Client: My target is a UBN2 domain-containing protein from Hibiscus trionum, possibly just one domain of it. The site is mostly helical, with hydrophobic side chains among acidic ones.

Target: MSSCKDAKEVWDKLEVTYEGTNEVNETKIGLLNLKYENFKMEPDEDVTNMFDRFSTITNELKGYGEIISEDKLVRKLLYSLPESWDSKKTAIIEAKNLKTLKLDELMGSLLTLEIMKK

Starting nanobody: QVQLQESGGGLVQAGGSLRLSCAGSGRGLTFKVVAWFRQAPGKEREFVSSIMLTDGIIVYRDSVKGRFTIARDNAANAVYLQMNSLKPEDTAVYYCAASFKGLNRYYWGQGTQVTVSS

This is the structural model for those sequences.
């Protein structure tokens, strides 16, 4: 059996084949959806770090063609906040129309509350 | 010791423009979030705009959308707020608030007065 004469060429071929298979892509999408469904703000995490982690998941899903509507993203983020945010969630819901609330508006409200420490 | 300094405030006629700048004094610090707030006499401090430097997310309060632009000045290690089409209701002391990568708190500037005459 002839040995591979170009290790880079072999690695490049394996990488393309592995990443291009339907089974590998379905596994990656499944893992990302699990991360999305289980997403919660971590203890003592600030709003920026939480949103960074959330955006990483949704951007990777988008890269696989899995687009989540903005209203679902807004609701998911709201329900990912811990109980310590319950009064702040209520204030946002009362002050905003959840049907039309945009993701950046939600983030601005969360940042405002965090920065003002009310 | 971390300090924030606002500059660029002043007196301007309605319809005019001003450019506010927020600069940090600490060596080796990288902005994580910069937000602008304003406070008119007898009113509570209110959110104006923010930028999350990690992913470039920008938020504006509705009343300033299309008139104000927040942006990073990489050359100056600063964030500016370009304020166009100014109105008398924009009269306030403007404060920047910021967090930095690796630090777990928010810092406030001392404020810069913006006065818009009719």
């Amino acid at each position: 059996m002839s040995s591979c004469k170009d290790a880079k060429e072999v690695w490049d071929k394996l990488e393309v084949t592995y990443e291009g298979t339907n089974e590998v892509n379905e596994t990656k999408i499944g893992l990302l959806n699990l991360k999305y469904e289980n997403f919660k703000m971590e203890p003592d995490e600030d709003v920026t770090n939480m949103f960074d982690r959330f955006s990483t998941i949704t951007n990777e899903l988008k890269g696989y063609g899995e687009i989540i509507s903005e209203d679902k993203l807004v609701r998911k983020l709201l329900y990912s906040l811990p109980e310590s945010w319950d009064s702040k969630k209520t204030a946002i819901i009362e002050a905003k129309n959840l049907k039309t609330l945009k993701l950046d508006e939600l983030m601005g409200s969360l940042l405002t509350l965090e920065i003002m420490k009310k | 010791q971390v300090q924030l300094q606002e500059s660029g405030g002043g007196l301007v006629q309605a319809g005019g423009s001003l450019r506010l700048s927020c600069a940090g004094s600490g060596r080796g610090l990288t902005f994580k979030v910069v937000a602008w707030f304003r406070q008119a006499p007898g009113k509570e401090r209110e959110f104006v705009s923010s930028i999350m430097l990690t992913d470039g997310i920008i938020v504006y309060r509705d009343s300033v959308k299309g008139r104000f632009t927040i942006a990073r000045d990489n050359a100056a290690n600063a964030v500016y707020l370009q304020m166009n089409s100014l109105k008398p209701e924009d009269t306030a002391v403007y404060y920047c608030a910021a967090s930095f990568k690796g630090l777990n708190r928010y810092y406030w500037g001392q404020g810069t007065q913006v006065t818009v005459s009719s």

How do they meet?

Consultant: Every structure and outcome here is a computed prediction, not a measurement. Numbering runs sequentially along each chain, with no antibody scheme. The binder's Phe37 and Trp108 cover target Ile115 and Met116, while its Lys32 forms a salt bridge with target Asp46. Binder Asp55 and Asp62 sit near like charges, target Asp52 and Glu105.

Client: Rate M52I, D55W and Y106K together: do they help, hurt or do nothing?

Consultant: They are predicted to hurt badly. In the starting design, our reference, binder Met52 rests on target Phe51 and Leu111, and binder Tyr106 hydrogen-bonds to target Glu114. The mutant cannot be placed reliably, so its contacts offer no explanation.

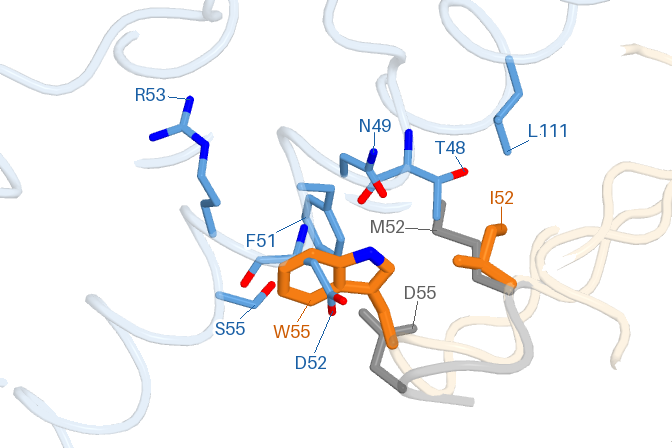
D55W and M52I overlaid on the reference pose, with old side chains gray, new ones orange, and target residues including Phe51, Asp52 and Leu111 blue. Only one of the repeated predictions is pictured each time, with dashes for its possible hydrogen bonds; some don't hold up in repeat predictions, and the text doesn't count them.

Client: What do T54F, D55Y and L103E do to the strength of the complex?

Consultant: They strengthen it in the prediction, and this becomes the reference. In CDR2, Tyr55 lies against target Phe51, Asp52 and Ser55, hydrogen-bonding to Asp52. Binder Phe54 and Glu103 only graze the target. Trading charge repulsion for packing plausibly helps, though no mutation is isolated.

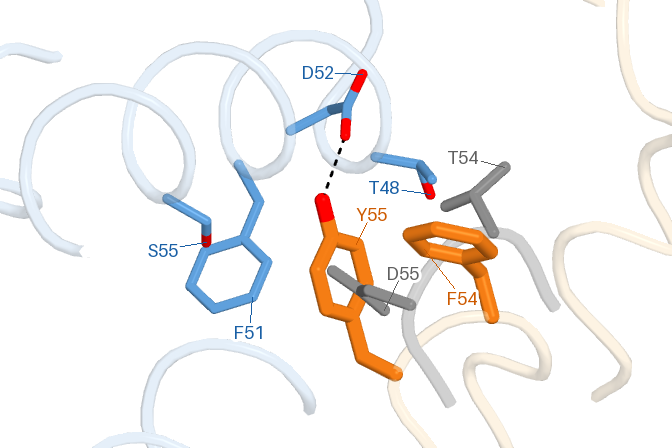
D55Y and T54F beside target Thr48, Phe51, Asp52 and Ser55.

Client: Do V33F and N104R make a better or a worse binder?

Consultant: A far worse one, as modelled, with no dependable placement. Binder Val33 in CDR1 touches target Leu111, and Asn104 in CDR3 hydrogen-bonds to target Asn49. The larger replacements may not fit.

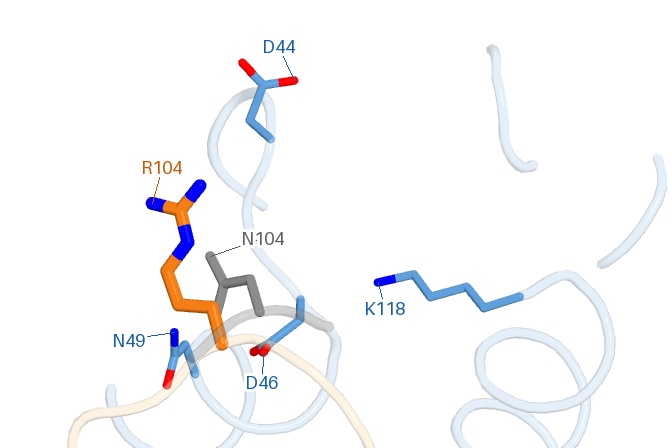
N104R with target Asp44, Asp46, Asn49 and Lys118.

Client: Do V59A, A97F and Y106N improve recognition of the target?

Consultant: No, predicted recognition worsens sharply, and the binding arrangement becomes uncertain. Binder Val59 meets target Asp104 and Gly108, while binder Tyr106 covers target Glu114, Ile115 and Lys118. Shrinking both may sacrifice packing, while binder Phe97 adds bulk near target Ile115.

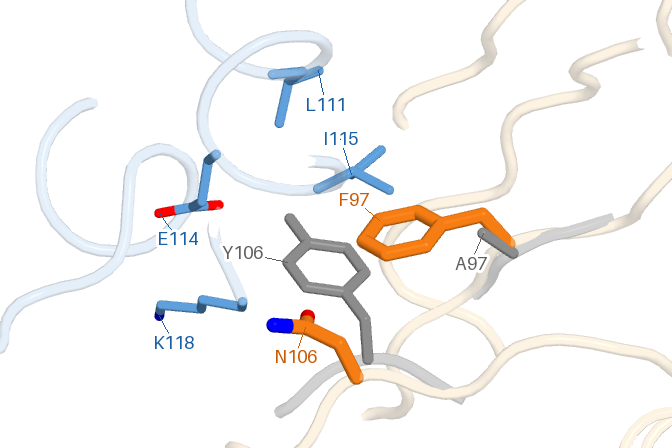
Y106N and A97F overlaid on the reference pose, near target Leu111, Glu114, Ile115 and Lys118.

Client: Should I prioritize M52F with Y55F?

Consultant: Yes, predicted binding rises greatly, making this the reference. Binder Phe52 keeps methionine's partners, target Thr48, Phe51, Met107 and Leu111; a rigid ring may fill that largely hydrophobic patch better. Binder Phe55 gives up the hydrogen bond to target Asp52 and settles on Ser55 and Thr56. The gain belongs to the pair.

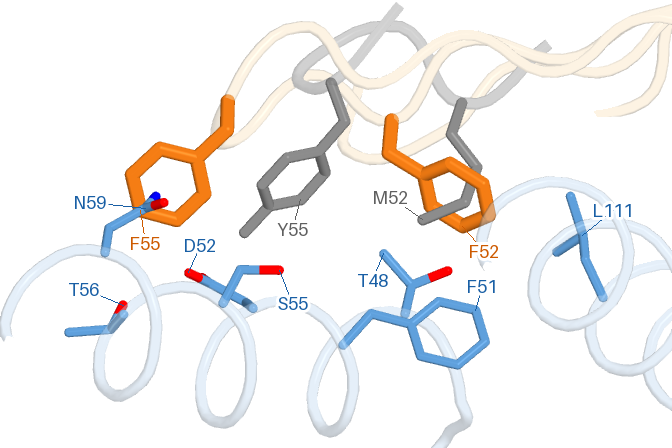
M52F and Y55F among target Thr48, Phe51, Ser55, Thr56 and Leu111.

Client: How do you rate V33N with F55H?

Consultant: Very harmful, by prediction. Binder Asn33 swaps valine's packing against target Thr48 and Leu111 for a hydrogen bond to Thr48. Binder His55 shifts to target Phe51 and Asp52, hydrogen-bonding to the latter. These polar bonds apparently fail to repay the lost nonpolar contact.

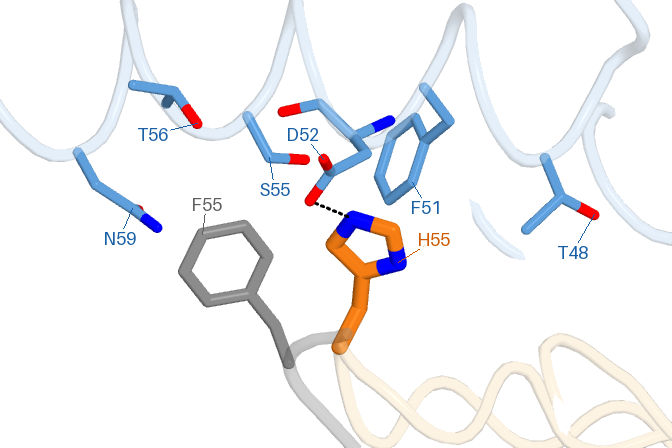
F55H near target Phe51, Asp52, Ser55 and Thr56.

Client: What does A97F alone do to the complex?

Consultant: It is predicted to weaken it severely, leaving no credible docking. Binder Ala97 sits against target Ile115, where there is probably room for a methyl group but not a ring.

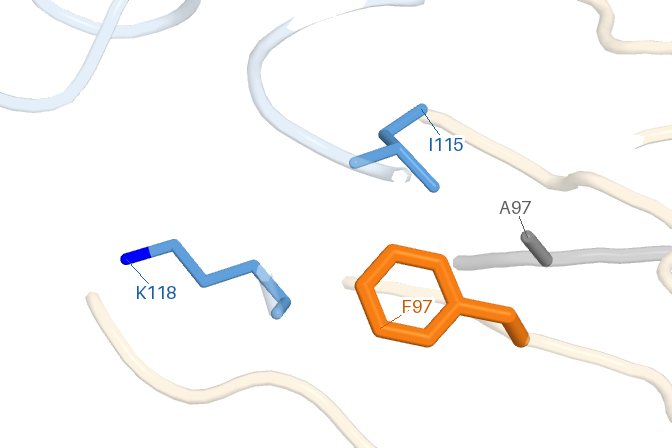
A97F beside target Ile115 and Lys118.

Client: Is the binder better or worse with Y106F?

Consultant: Far worse, computationally. Binder Tyr106 lies on target Leu111, Glu114 and Ile115 and hydrogen-bonds to Glu114. Phenylalanine lacks only the hydroxyl, yet the mutant has no trustworthy position, suggesting that this bond anchors CDR3.

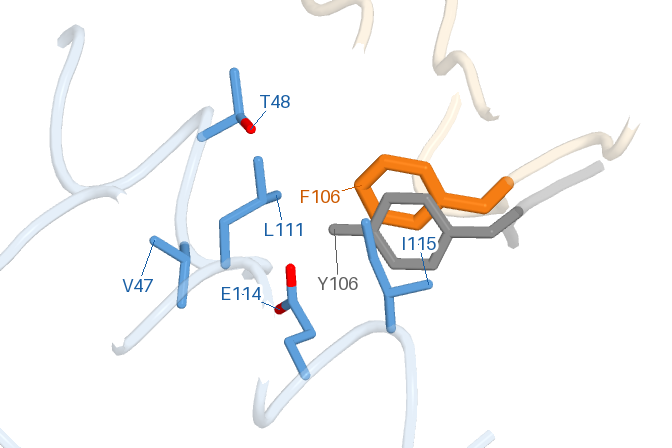
Y106F with target Leu111, Glu114 and Ile115.

Client: Do F52Y and F55L confer improved recognition?

Consultant: No, modelled recognition drops steeply. Binder Tyr52 hydrogen-bonds to target Asp52 but leaves Phe51 and Leu111, and binder Leu55 hardly reaches the surface. Binder Lys32 and Val33 also lose target Thr48. The hydroxyl may draw the ring out of its hydrophobic seat.

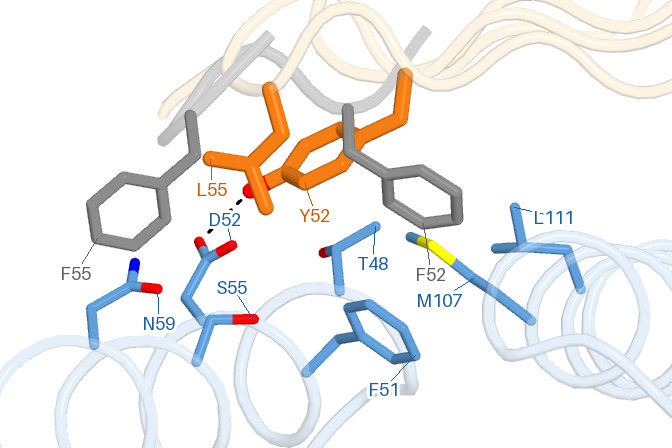
F52Y and F55L near target Phe51, Asp52, Ser55 and Leu111.

Client: Does a mutant with S50N, F54S and N104G deserve priority?

Consultant: No, expected binding falls. Binder Asn50 gains contact with target Leu111, but binder Ser54 loses the ring's packing on target Thr48 and Asp52. Binder Gly104 forfeits contact with target Asp46 and a hydrogen bond to the Asp44 backbone. The losses seem to outweigh the gain.

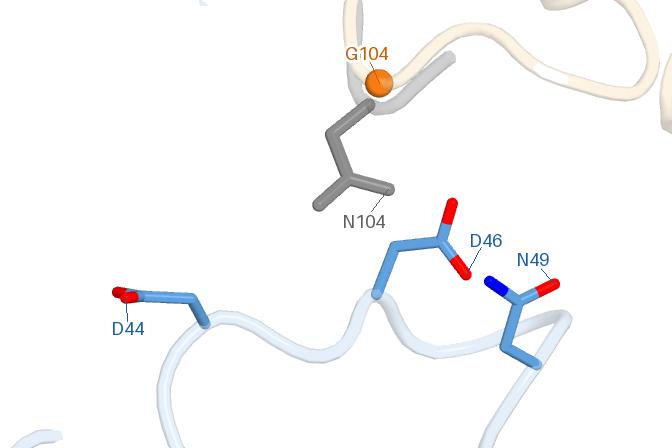
N104G beside target Asp44, Asp46 and Asn49.

Client: Rate I57L: helpful, harmful or neutral?

Consultant: Helpful, in the prediction, and it becomes the reference. Binder Ile57 in CDR2 touches target Met107; leucine also reaches target Phe51 and Asp104, while binder Phe55 picks up target Asn59. Branching farther from the backbone probably suits this surface better.

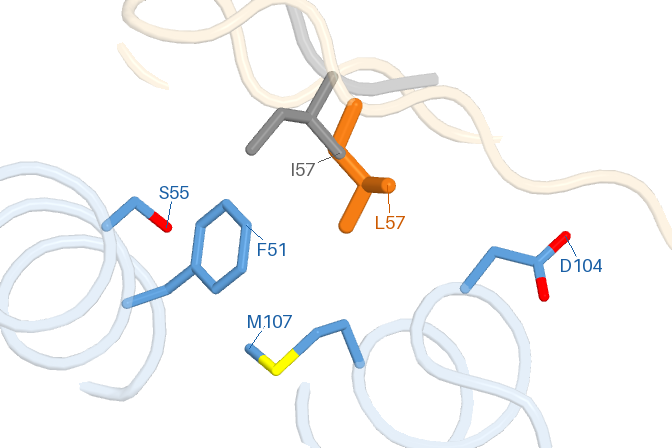
I57L with target Phe51, Asp104 and Met107.

Client: How do F54K, I58H and Y106W affect the strength of the complex?

Consultant: They greatly weaken the modelled complex, and no clear binding mode emerges. Binder Phe54 rests on target Asp52, while binder Ile58 is peripheral. Tryptophan lacks the tyrosine hydroxyl that bonds to target Glu114, a plausible cause, though all the mutations may contribute.

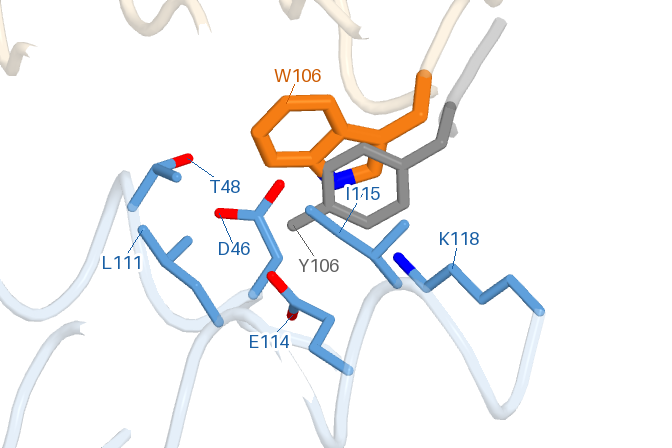
Y106W near target Leu111, Glu114, Ile115 and Lys118.

Client: Would F54I, L57Y and S99Y give a better or a worse binder?

Consultant: A much worse one is predicted. Binder Tyr57 trades target Asp104 and Met107 for Leu103, and binder Ile54 only brushes target Asp52. Binder Tyr99 hydrogen-bonds to target Asp46, while binder Lys32 moves its salt bridge from there to Asp52. The added rings may displace better interactions.

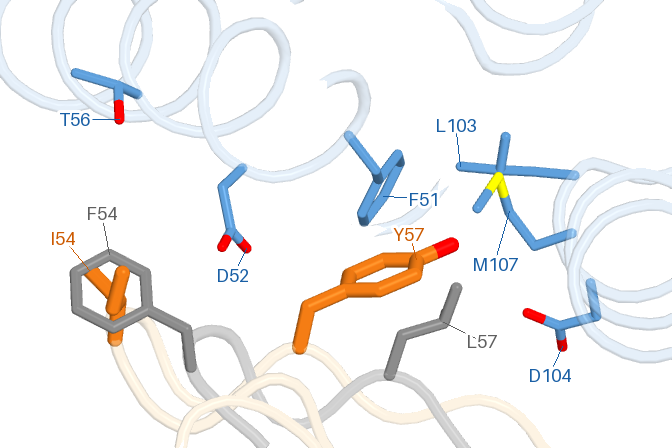
L57Y and F54I among target Phe51, Asp52, Leu103, Asp104 and Met107.

Client: With binder Leu57 in place, do F52Y and F55L improve recognition?

Consultant: No, computed recognition is again far worse. Binder Tyr52 bonds to target Asp52 and abandons Met107 and Leu111. Binder Leu55 touches target Phe51 instead of spanning the helix from Asp52 to Asn59. Lost packing is again the likely cost.

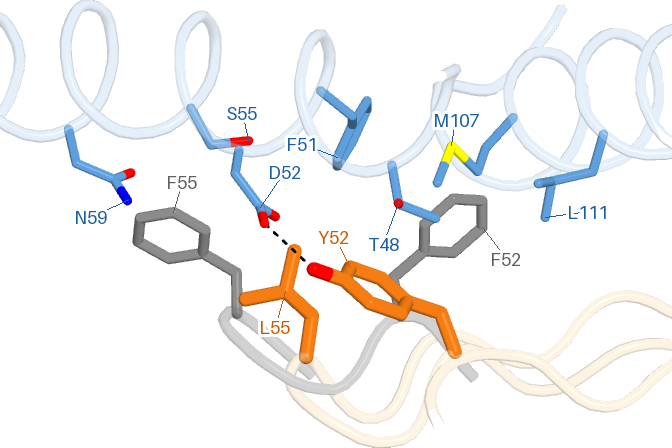
F52Y and F55L with target Phe51, Asp52, Asn59, Met107 and Leu111.

Client: Should I prioritize F54Y with F55Y?

Consultant: There is no particular reason to; predicted binding is about the same, and the reference stays. Both rings keep their partners, and binder Tyr55 adds a hydrogen bond to target Thr56. This polar stretch seems to tolerate hydroxyls without rewarding them.

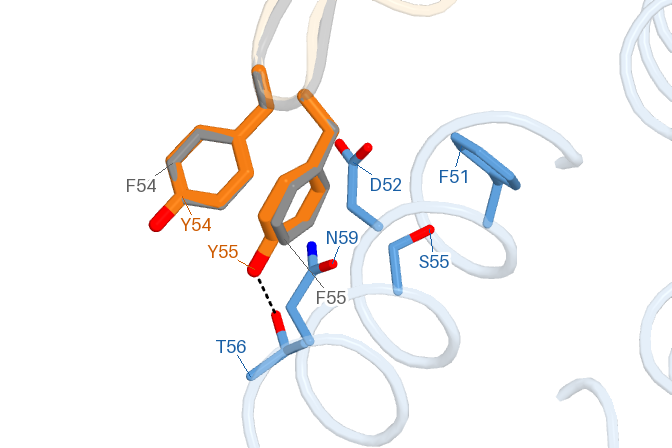
F55Y and F54Y beside target Asp52, Ser55, Thr56 and Asn59.

Client: Does F52I with F54Y help, hurt or do neither?

Consultant: It is expected to hurt. Binder Ile52 touches target Thr48, Phe51 and Leu111 but misses Met107, and binder Ala97 and Tyr106 each lose some packing. Binder Tyr54 stays on target Asp52, so the smaller isoleucine is the likelier cause, though it is not isolated.

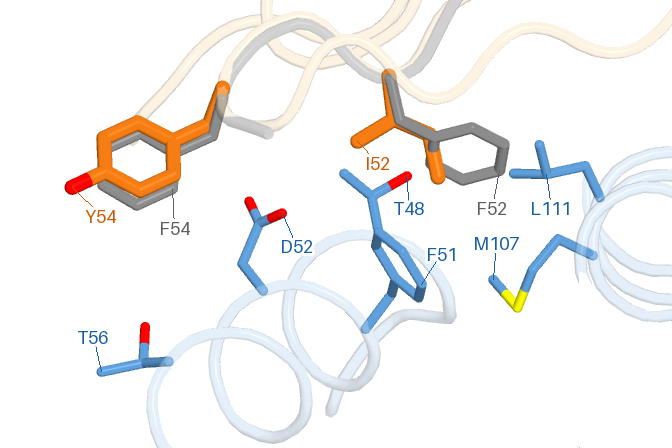
F52I and F54Y near target Thr48, Phe51, Asp52, Met107 and Leu111.

Client: Which design is best overall?

Consultant: The one carrying M52F, T54F, D55F, I57L and L103E, predicted to be far better than the start, with a confidently modelled interface.

Final sequence: QVQLQESGGGLVQAGGSLRLSCAGSGRGLTFKVVAWFRQAPGKEREFVSSIFLFFGLIVYRDSVKGRFTIARDNAANAVYLQMNSLKPEDTAVYYCAASFKGENRYYWGQGTQVTVSS

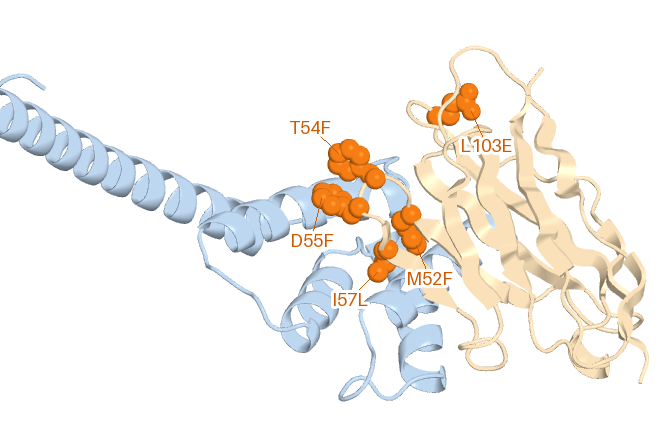
The whole final complex, with the target pale blue, the binder pale orange, and side chains that differ from the start as orange spheres.

Client: What does this target want from a binder?

Consultant: The predictions favor a hydrophobic, aromatic CDR2: Phe52 against target Thr48, Met107 and Leu111, Leu57 against target Phe51 and Met107, and phenylalanine or tyrosine at binder positions 54 and 55, along the helix bearing target Asp52. In CDR3, they favor Tyr106 bonding to target Glu114 and a small Ala97 against target Ile115. The best design also retains binder Lys32, Val33 and Asn104 around target Asp46 to Asn49, and framework Phe37 and Trp108 over target Ile115 and Met116, though none is varied alone.

They argue against bulk at binder position 97 or replacing binder Tyr106 and, less directly, against tyrosine or isoleucine at binder position 52 and an acid at 55. New hydrogen bonds that cost established packing are generally a poor trade here.